User: What is the target?

Expert: It is a nucleotidyltransferase domain-containing protein from Phaeodactylibacter sp., possibly just one domain. The site is largely helical, with hydrophobic side chains bordered by charged ones.

User: The target sequence is: MTNRIESNPYLSTAQMSQIRTLCTQYRVASLHLFGSAVTGHFREDSDVDLLVRFQEMDILEYADNFFDFLDELRKVAKREVDLVIEKDLSNPLLIEEINANKALIYEQEDSKVVA

The starting nanobody is: DVQLQASGGGSVQAGGSLRLSCVASQNISSSPLMGWYRQVPGSQRERVALIFGDEAYYAGSVEGRFTISRDNAKNSIYLQMNNLKPEDSAVYYCRAAKKRSYWGQGTQVTVSS

How should I read the mutants?

Expert: Each is compared with the template, the best design so far. Mutated residues belong to the nanobody and their contact partners to the target, numbered sequentially rather than by an antibody scheme. All structures and outcomes are model predictions, untested by experiment.

User: What about leucine 33 to tyrosine, methionine 34 to tyrosine, alanine 97 to serine and arginine 100 to histidine?

Expert: Leu33 rests on target Ala63, Phe66 and Phe67, and Ala97 on both phenylalanines. Met34 grazes Phe67, while Arg100 meets Arg74. Predicted binding is reduced, with no reliable pose. Added hydroxyls may suit this hydrophobic patch poorly.

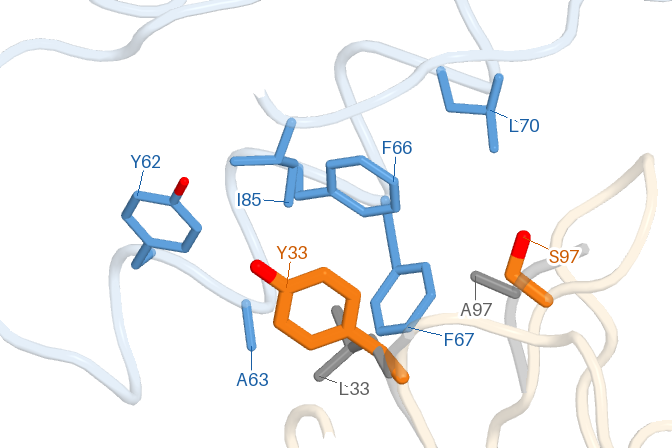
Tyrosine 33 and serine 97 near target Phe66 and Phe67, with old side chains gray, new ones orange and target residues blue. Dashes in these pictures mark polar contacts in a single prediction; a bond that most other predictions lack is treated as absent in the text.

User: And tyrosine 57 to phenylalanine, alanine 96 to aspartate and arginine 100 to isoleucine?

Expert: Tyr57 touches target Ile59, Ala96 skims Phe67, and Arg100 adjoins Arg74. Predicted affinity falls sharply, and placement is uncertain. Aspartate may be unwelcome near an aromatic ring with acidic neighbors.

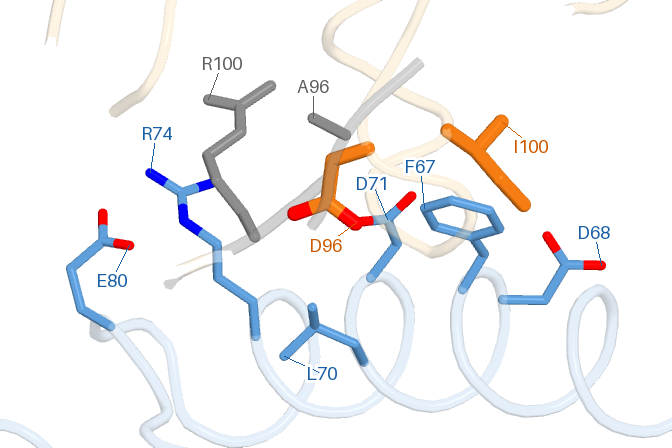
Isoleucine 100 and aspartate 96, overlaid on the template's pose, with target Phe67 and Arg74.

User: Leucine 33 to isoleucine, tyrosine 57 to valine and lysine 98 to valine?

Expert: Leu33 covers the target's phenylalanine patch, Tyr57 meets Ile59, and Lys98 brushes Leu70 and Val81. Predicted binding is essentially unchanged, so the template stays. Ile33 adds Tyr62 and Val57 adds Leu60, but Val98 has no stable partner. Packing lost elsewhere may offset the gains.

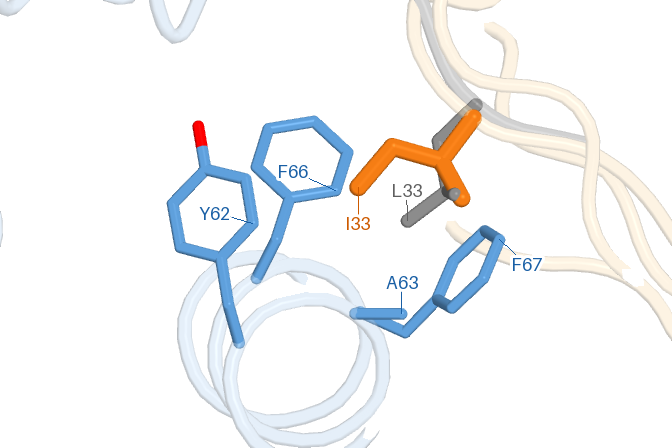
Isoleucine 33 with target Tyr62, Ala63, Phe66 and Phe67.

User: How about leucine 50 to tryptophan and serine 101 to glutamate?

Expert: Leu50 lies against target Leu60 and Ala63, while Ser101 touches Phe67 and hydrogen-bonds to Asp71. By the model, this mutant is far less likely to bind and has no dependable pose. Tryptophan may crowd the helix, and glutamate may repel Asp71.

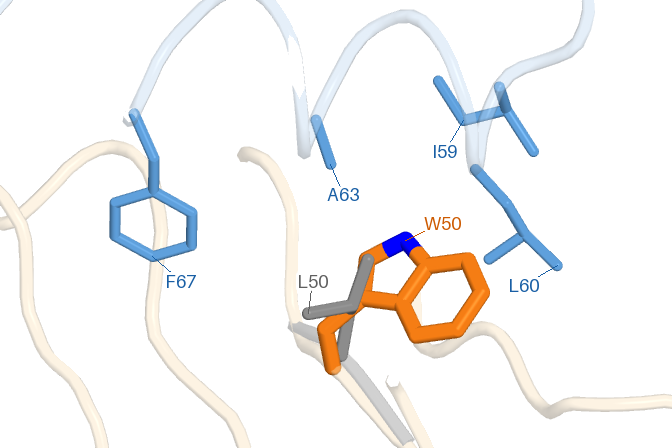
Tryptophan 50, overlaid on the template's pose, with target Leu60 and Ala63.

User: Arginine 95 to glutamine with lysine 98 to serine?

Expert: Arg95 leans on target Phe67 and forms salt bridges with Asp68 and Asp71. Lys98 grazes Leu70 and Val81. Predicted affinity falls steeply, leaving placement unresolved. Arginine's combination of reach and a flat, charged tip may be hard to replace.

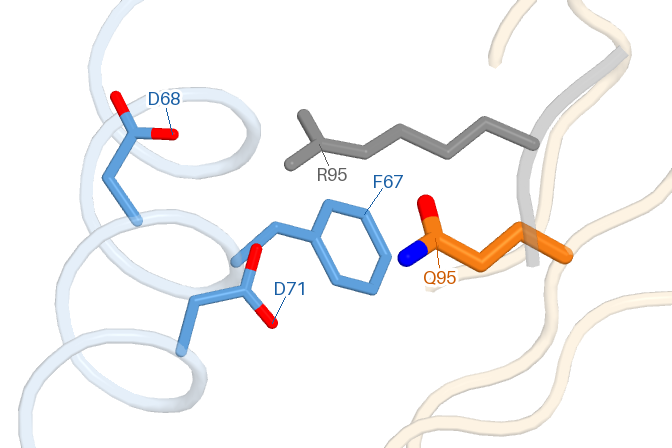
Glutamine 95 with target Phe67, Asp68 and Asp71.

User: What of phenylalanine 52 to leucine, tyrosine 57 to tryptophan and arginine 100 to glutamine?

Expert: Phe52 contacts target Ile59, Tyr62 and Ile85, Tyr57 contacts Ile59, and Arg100 abuts Arg74. Predicted binding is reduced. Trp57 adds Leu60 and Gln100 hydrogen-bonds to Arg74, but Leu52 loses Ile85. Nanobody Tyr37 and Arg95 also lose bonds to Asp64 and Asp68, respectively, perhaps reflecting a shifted fit.

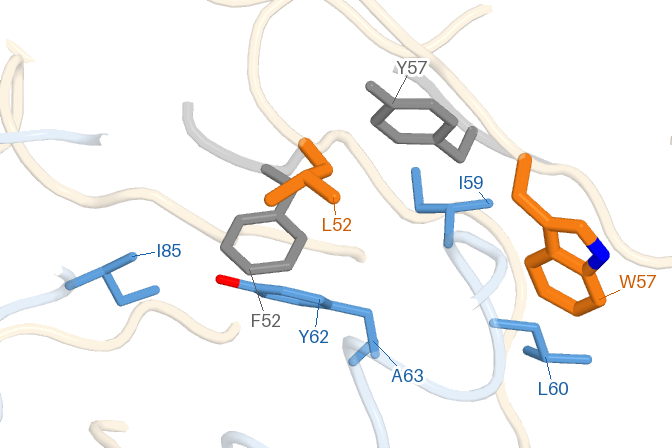
Leucine 52 and tryptophan 57 with target Ile59, Leu60 and Tyr62.

User: Glycine 53 to serine and lysine 98 to leucine?

Expert: Gly53 has no lasting contact, and Lys98 skims target Leu70 and Val81. Predicted affinity rises, making this the template. Ser53 hydrogen-bonds to Asp88, while Leu98 only brushes Leu70. The new bond plausibly helps, although nanobody Tyr37 and Leu50 lose contacts.

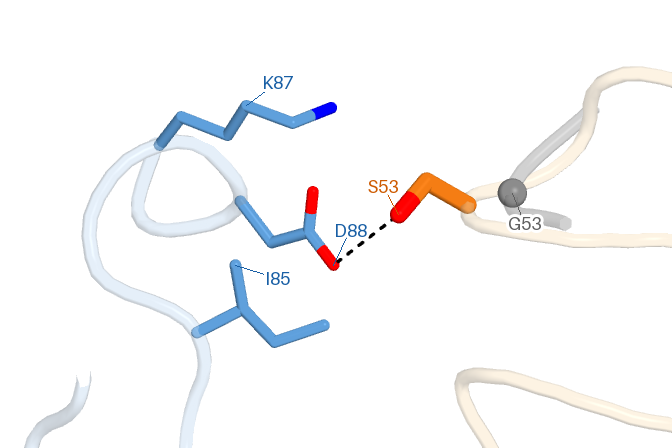
Serine 53 with target Ile85, Lys87 and Asp88.

User: Proline 32 to alanine, leucine 33 to threonine, arginine 95 to lysine and lysine 99 to phenylalanine?

Expert: Pro32 touches target Phe66 and Ile85, Leu33 the phenylalanine patch, Arg95 both Phe67 and Asp68, and Lys99 Glu80. Predicted binding is greatly reduced, without a credible pose. The mutant trims hydrophobic packing and removes a positive charge near acids, and either could matter.

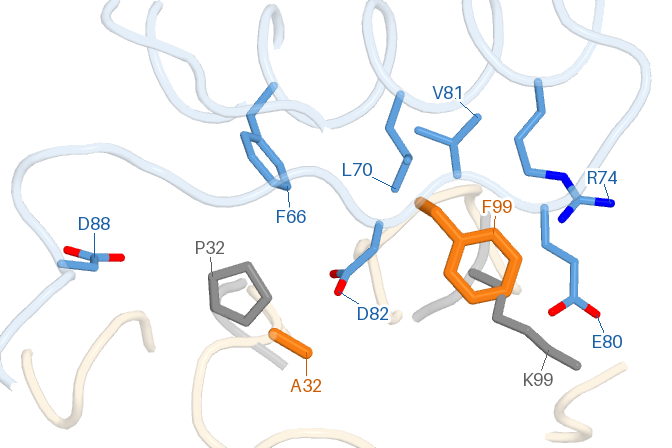
Phenylalanine 99 and alanine 32, overlaid on the template's pose, with target Phe66 and Glu80.

User: And leucine 33 to phenylalanine, alanine 97 to leucine and leucine 98 to tryptophan?

Expert: Leu33 and Ala97 share target Phe66 and Phe67, while Leu98 grazes Leu70. The model finds binding much less likely and cannot settle on a pose. Three larger side chains may overfill the space.

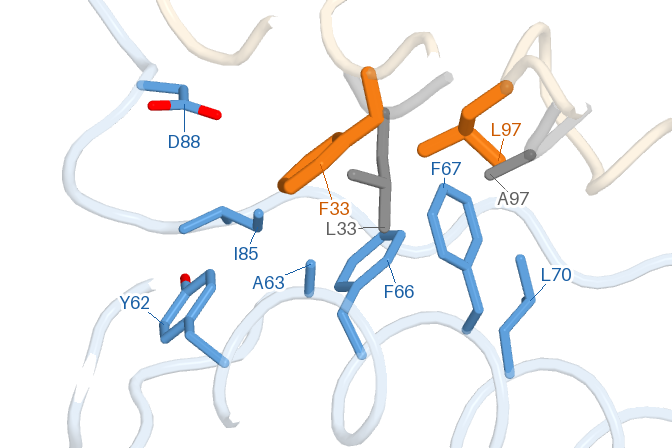
Phenylalanine 33 and leucine 97 with target Phe66 and Phe67.

User: Leucine 33 to tyrosine, phenylalanine 52 to tryptophan, alanine 96 to leucine and alanine 97 to leucine?

Expert: Leu33, Ala97 and, marginally, Ala96 meet the target's phenylalanine patch. Phe52 contacts Ile59, Tyr62, Ala63 and Ile85. Predicted affinity falls a long way, and placement is unreliable. Every mutation adds bulk, suggesting crowding.

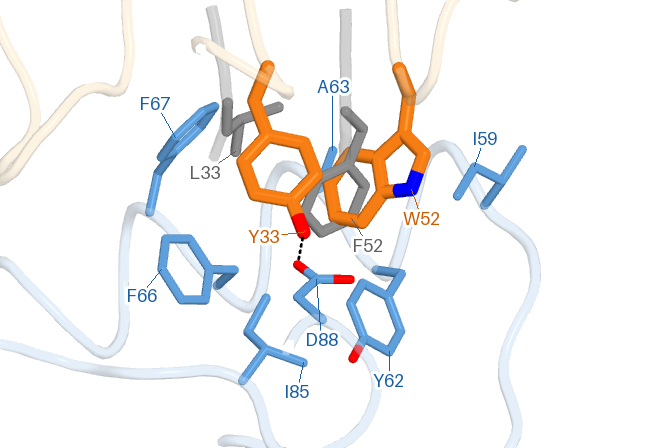
Tryptophan 52 and tyrosine 33 with target Ile59, Tyr62 and Phe66.

User: What about leucine 33 to phenylalanine with serine 53 to tyrosine?

Expert: Leu33 sits on target Ala63, Phe66 and Phe67, and Ser53 bonds to Asp88. Predicted binding is strongly reduced. Yet Phe33 adds Tyr62, Tyr53 keeps the Asp88 bond, and other bonds return. Nanobody Phe52 loses Tyr62, but the contacts hardly explain so large a drop.

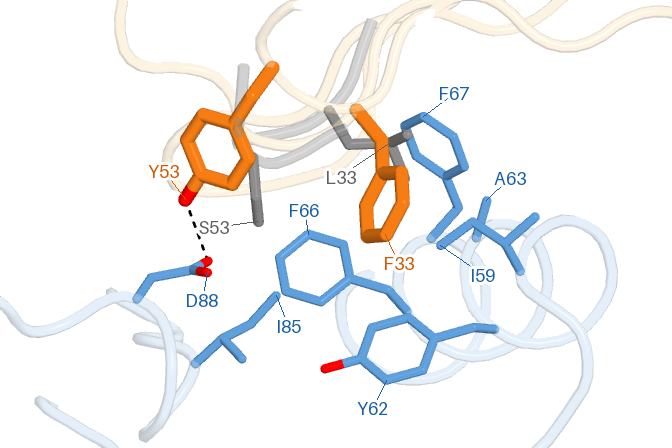
Phenylalanine 33 and tyrosine 53 with target Tyr62, Phe66 and Asp88.

User: Phenylalanine 52 to leucine, aspartate 54 to glycine, tyrosine 57 to valine and arginine 100 to glycine?

Expert: Phe52 and Tyr57 share target Ile59, Asp54 has no stable partner, and Arg100 touches Arg74. The model rates this mutant more likely to bind, and it becomes the template. Leu52 retains Ile59 and Tyr62, Val57 retains Ile59, and Gly100 only grazes Arg74. Nanobody Tyr102 gains a hydrogen bond to Arg74, while Ser101 loses one to Asp71. Separating like charges may help, though glutamine 100 does not rescue its own mutant.

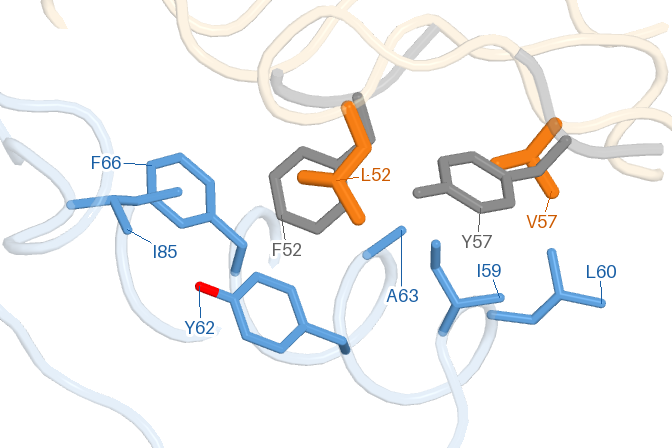
Leucine 52 and valine 57 with target Ile59, Leu60 and Tyr62.

User: Leucine 52 to arginine, serine 53 to asparagine, alanine 97 to isoleucine and glycine 100 to serine?

Expert: Leu52 meets target Ile59 and Tyr62, Ser53 bonds to Asp88, Ala97 touches both phenylalanines, and Gly100 skims Arg74. Predicted affinity falls heavily, with no trustworthy pose. Charge at 52 or bulk at 97 could disrupt hydrophobic packing.

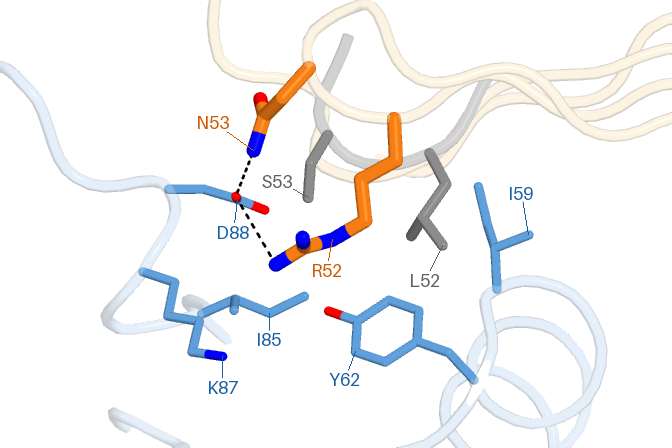
Arginine 52 and asparagine 53 with target Ile59, Tyr62 and Asp88.

User: How about methionine 34 to valine, alanine 56 to proline and tyrosine 102 to tryptophan?

Expert: Of these, only Tyr102 holds a steady contact, lying against target Arg74 and hydrogen-bonding to it. Predicted binding is improved, and the mutations carry forward. Trp102 keeps the packing without the bond. Its broader ring may suit arginine better, or Val34 and Pro56 may shape the loops without touching the target.

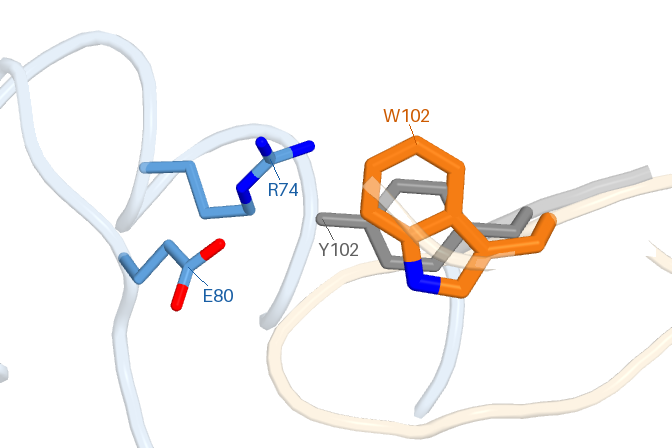
Tryptophan 102 with target Arg74 and Glu80.

User: Serine 30 to asparagine, proline 56 to serine, valine 57 to tyrosine and tryptophan 102 to tyrosine?

Expert: Ser30 and Pro56 lack stable partners, Val57 touches target Ile59 and Leu60, and Trp102 rests on Arg74. Predicted affinity falls. Tyr57 loses Leu60, and Tyr102 trades packing for a hydrogen bond. Lost packing may outweigh that bond and a new salt bridge from nanobody Lys99 to Asp82.

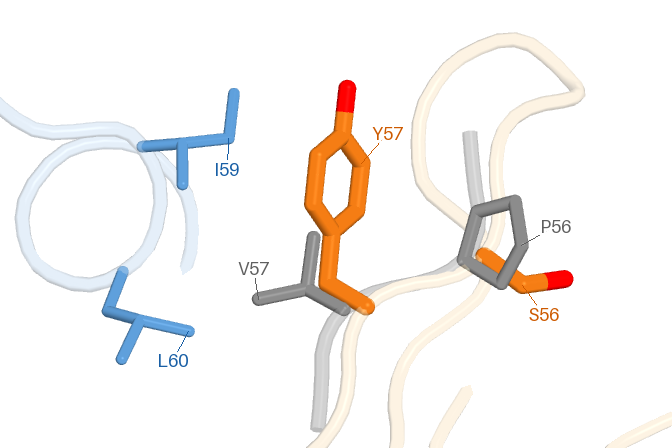
Tyrosine 57 and serine 56 with target Ile59 and Leu60.

User: Leucine 52 to arginine, arginine 95 to proline and glycine 100 to glutamate?

Expert: Leu52 contacts target Ile59, Tyr62 and Ala63, Arg95 contacts Phe67, and Gly100 brushes Asp71 and Arg74. Binding is far less likely by the model, and placement is doubtful. Arginine may disturb the hydrophobic patch, and proline could distort the base of CDR3.

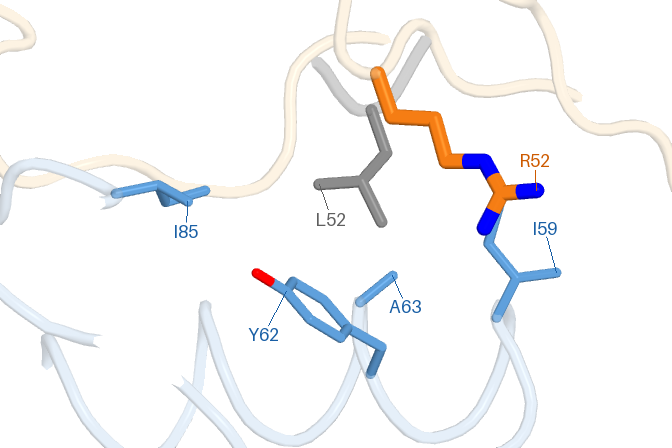
Arginine 52, overlaid on the template's pose, with target Ile59, Tyr62 and Ala63.

User: And leucine 33 to arginine, leucine 52 to phenylalanine and valine 57 to alanine?

Expert: Together, the old residues cover the target's hydrophobic surface from Ile59 to Phe67. Predicted binding is severely reduced, with no clear pose. Since earlier templates accommodate Phe52, burying a charge at 33 seems a likelier cause, perhaps alongside thinner packing at 57.

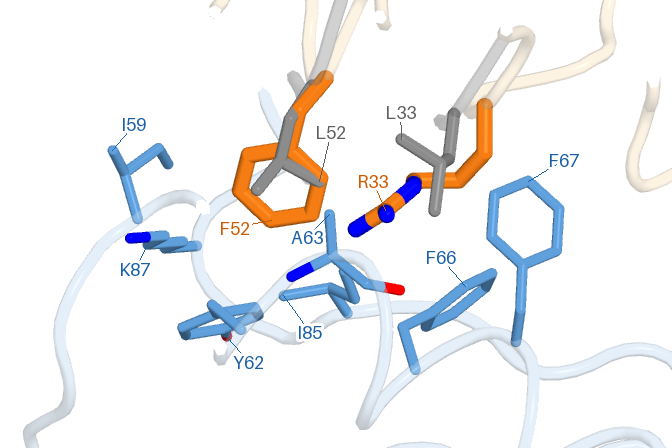
Phenylalanine 52 and arginine 33 with target Tyr62, Phe66 and Phe67.

User: What if leucine 33, leucine 52, serine 53 and valine 57 all change to isoleucine?

Expert: Ser53 bonds to target Asp88, and the others cover that same hydrophobic surface. Predicted affinity falls. Ile52 and Ile57 keep their partners, and Ile33 adds Tyr62. Ile53 lies against Ile85, Lys87 and Asp88 but cannot make the side-chain hydrogen bond, a plausible cost.

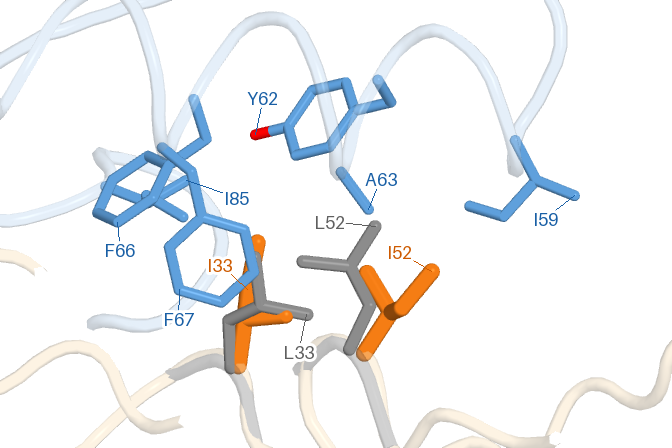
Isoleucines 33 and 52 with target Ile59, Tyr62 and Phe66.

User: Leucine 33 to isoleucine with arginine 95 to glycine?

Expert: Leu33 touches target Ala63, Phe66 and Phe67, and Arg95 leans on Phe67. Predicted binding is greatly reduced, and the pose is uncertain. Other Ile33 mutants keep their pose, so losing the arginine is the likelier cause.

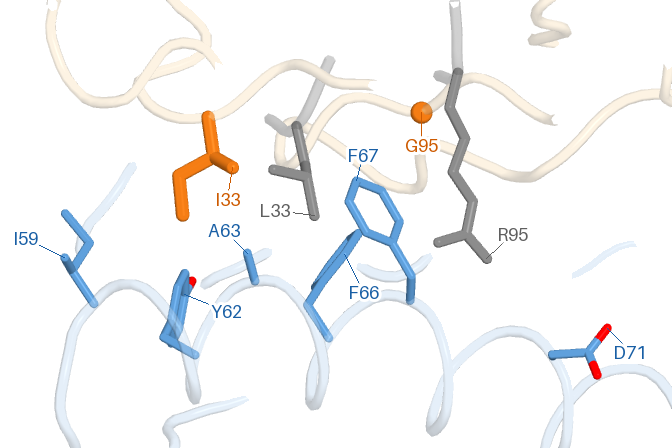
Isoleucine 33 and glycine 95 with target Phe66, Phe67 and Asp71.

User: Which design is best overall?

Expert: The template carrying Val34, Leu52, Ser53, Gly54, Pro56, Val57, Leu98, Gly100 and Trp102. Its predicted binding is greatly improved over the start, with a confidently modelled interface.

Its sequence is: DVQLQASGGGSVQAGGSLRLSCVASQNISSSPLVGWYRQVPGSQRERVALILSGEPVYAGSVEGRFTISRDNAKNSIYLQMNNLKPEDSAVYYCRAALKGSWWGQGTQVTVSS

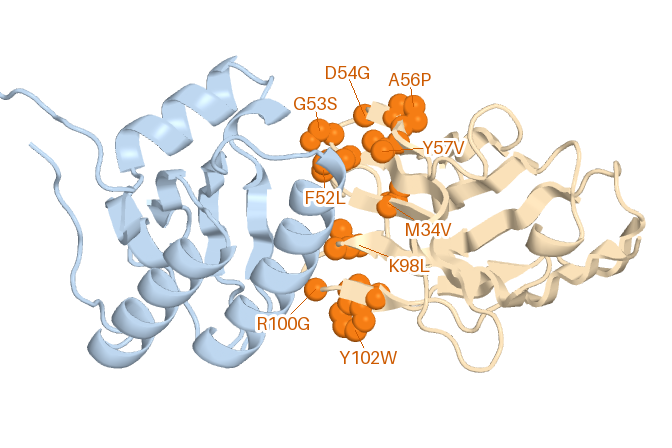
The final complex, with the target pale blue, the nanobody pale orange and side chains that differ from the start as orange spheres.

User: So what does this target want?

Expert: The predictions favor compact hydrophobic side chains at the center. Nanobody Pro32, Leu33 and Ala97 cover the target's Phe66 and Phe67 patch, with Arg95 also against Phe67, while Leu52 and Val57 cover the patch around Ile59.

At the rim, they favor partners for the target's acids: nanobody Arg47 for Asp64, Lys99 for Asp47, a small hydroxyl at 53 for Asp88, and the Ser101 backbone for Asp71. Near target Arg74, the best design has glycine at 100 and a broad aromatic ring at 102.

They argue against aromatics at 33, larger residues at 97, charge at 33 or 52, added acids in CDR3 and replacing Arg95. Because every mutant combines mutations, these single-position preferences remain inferences.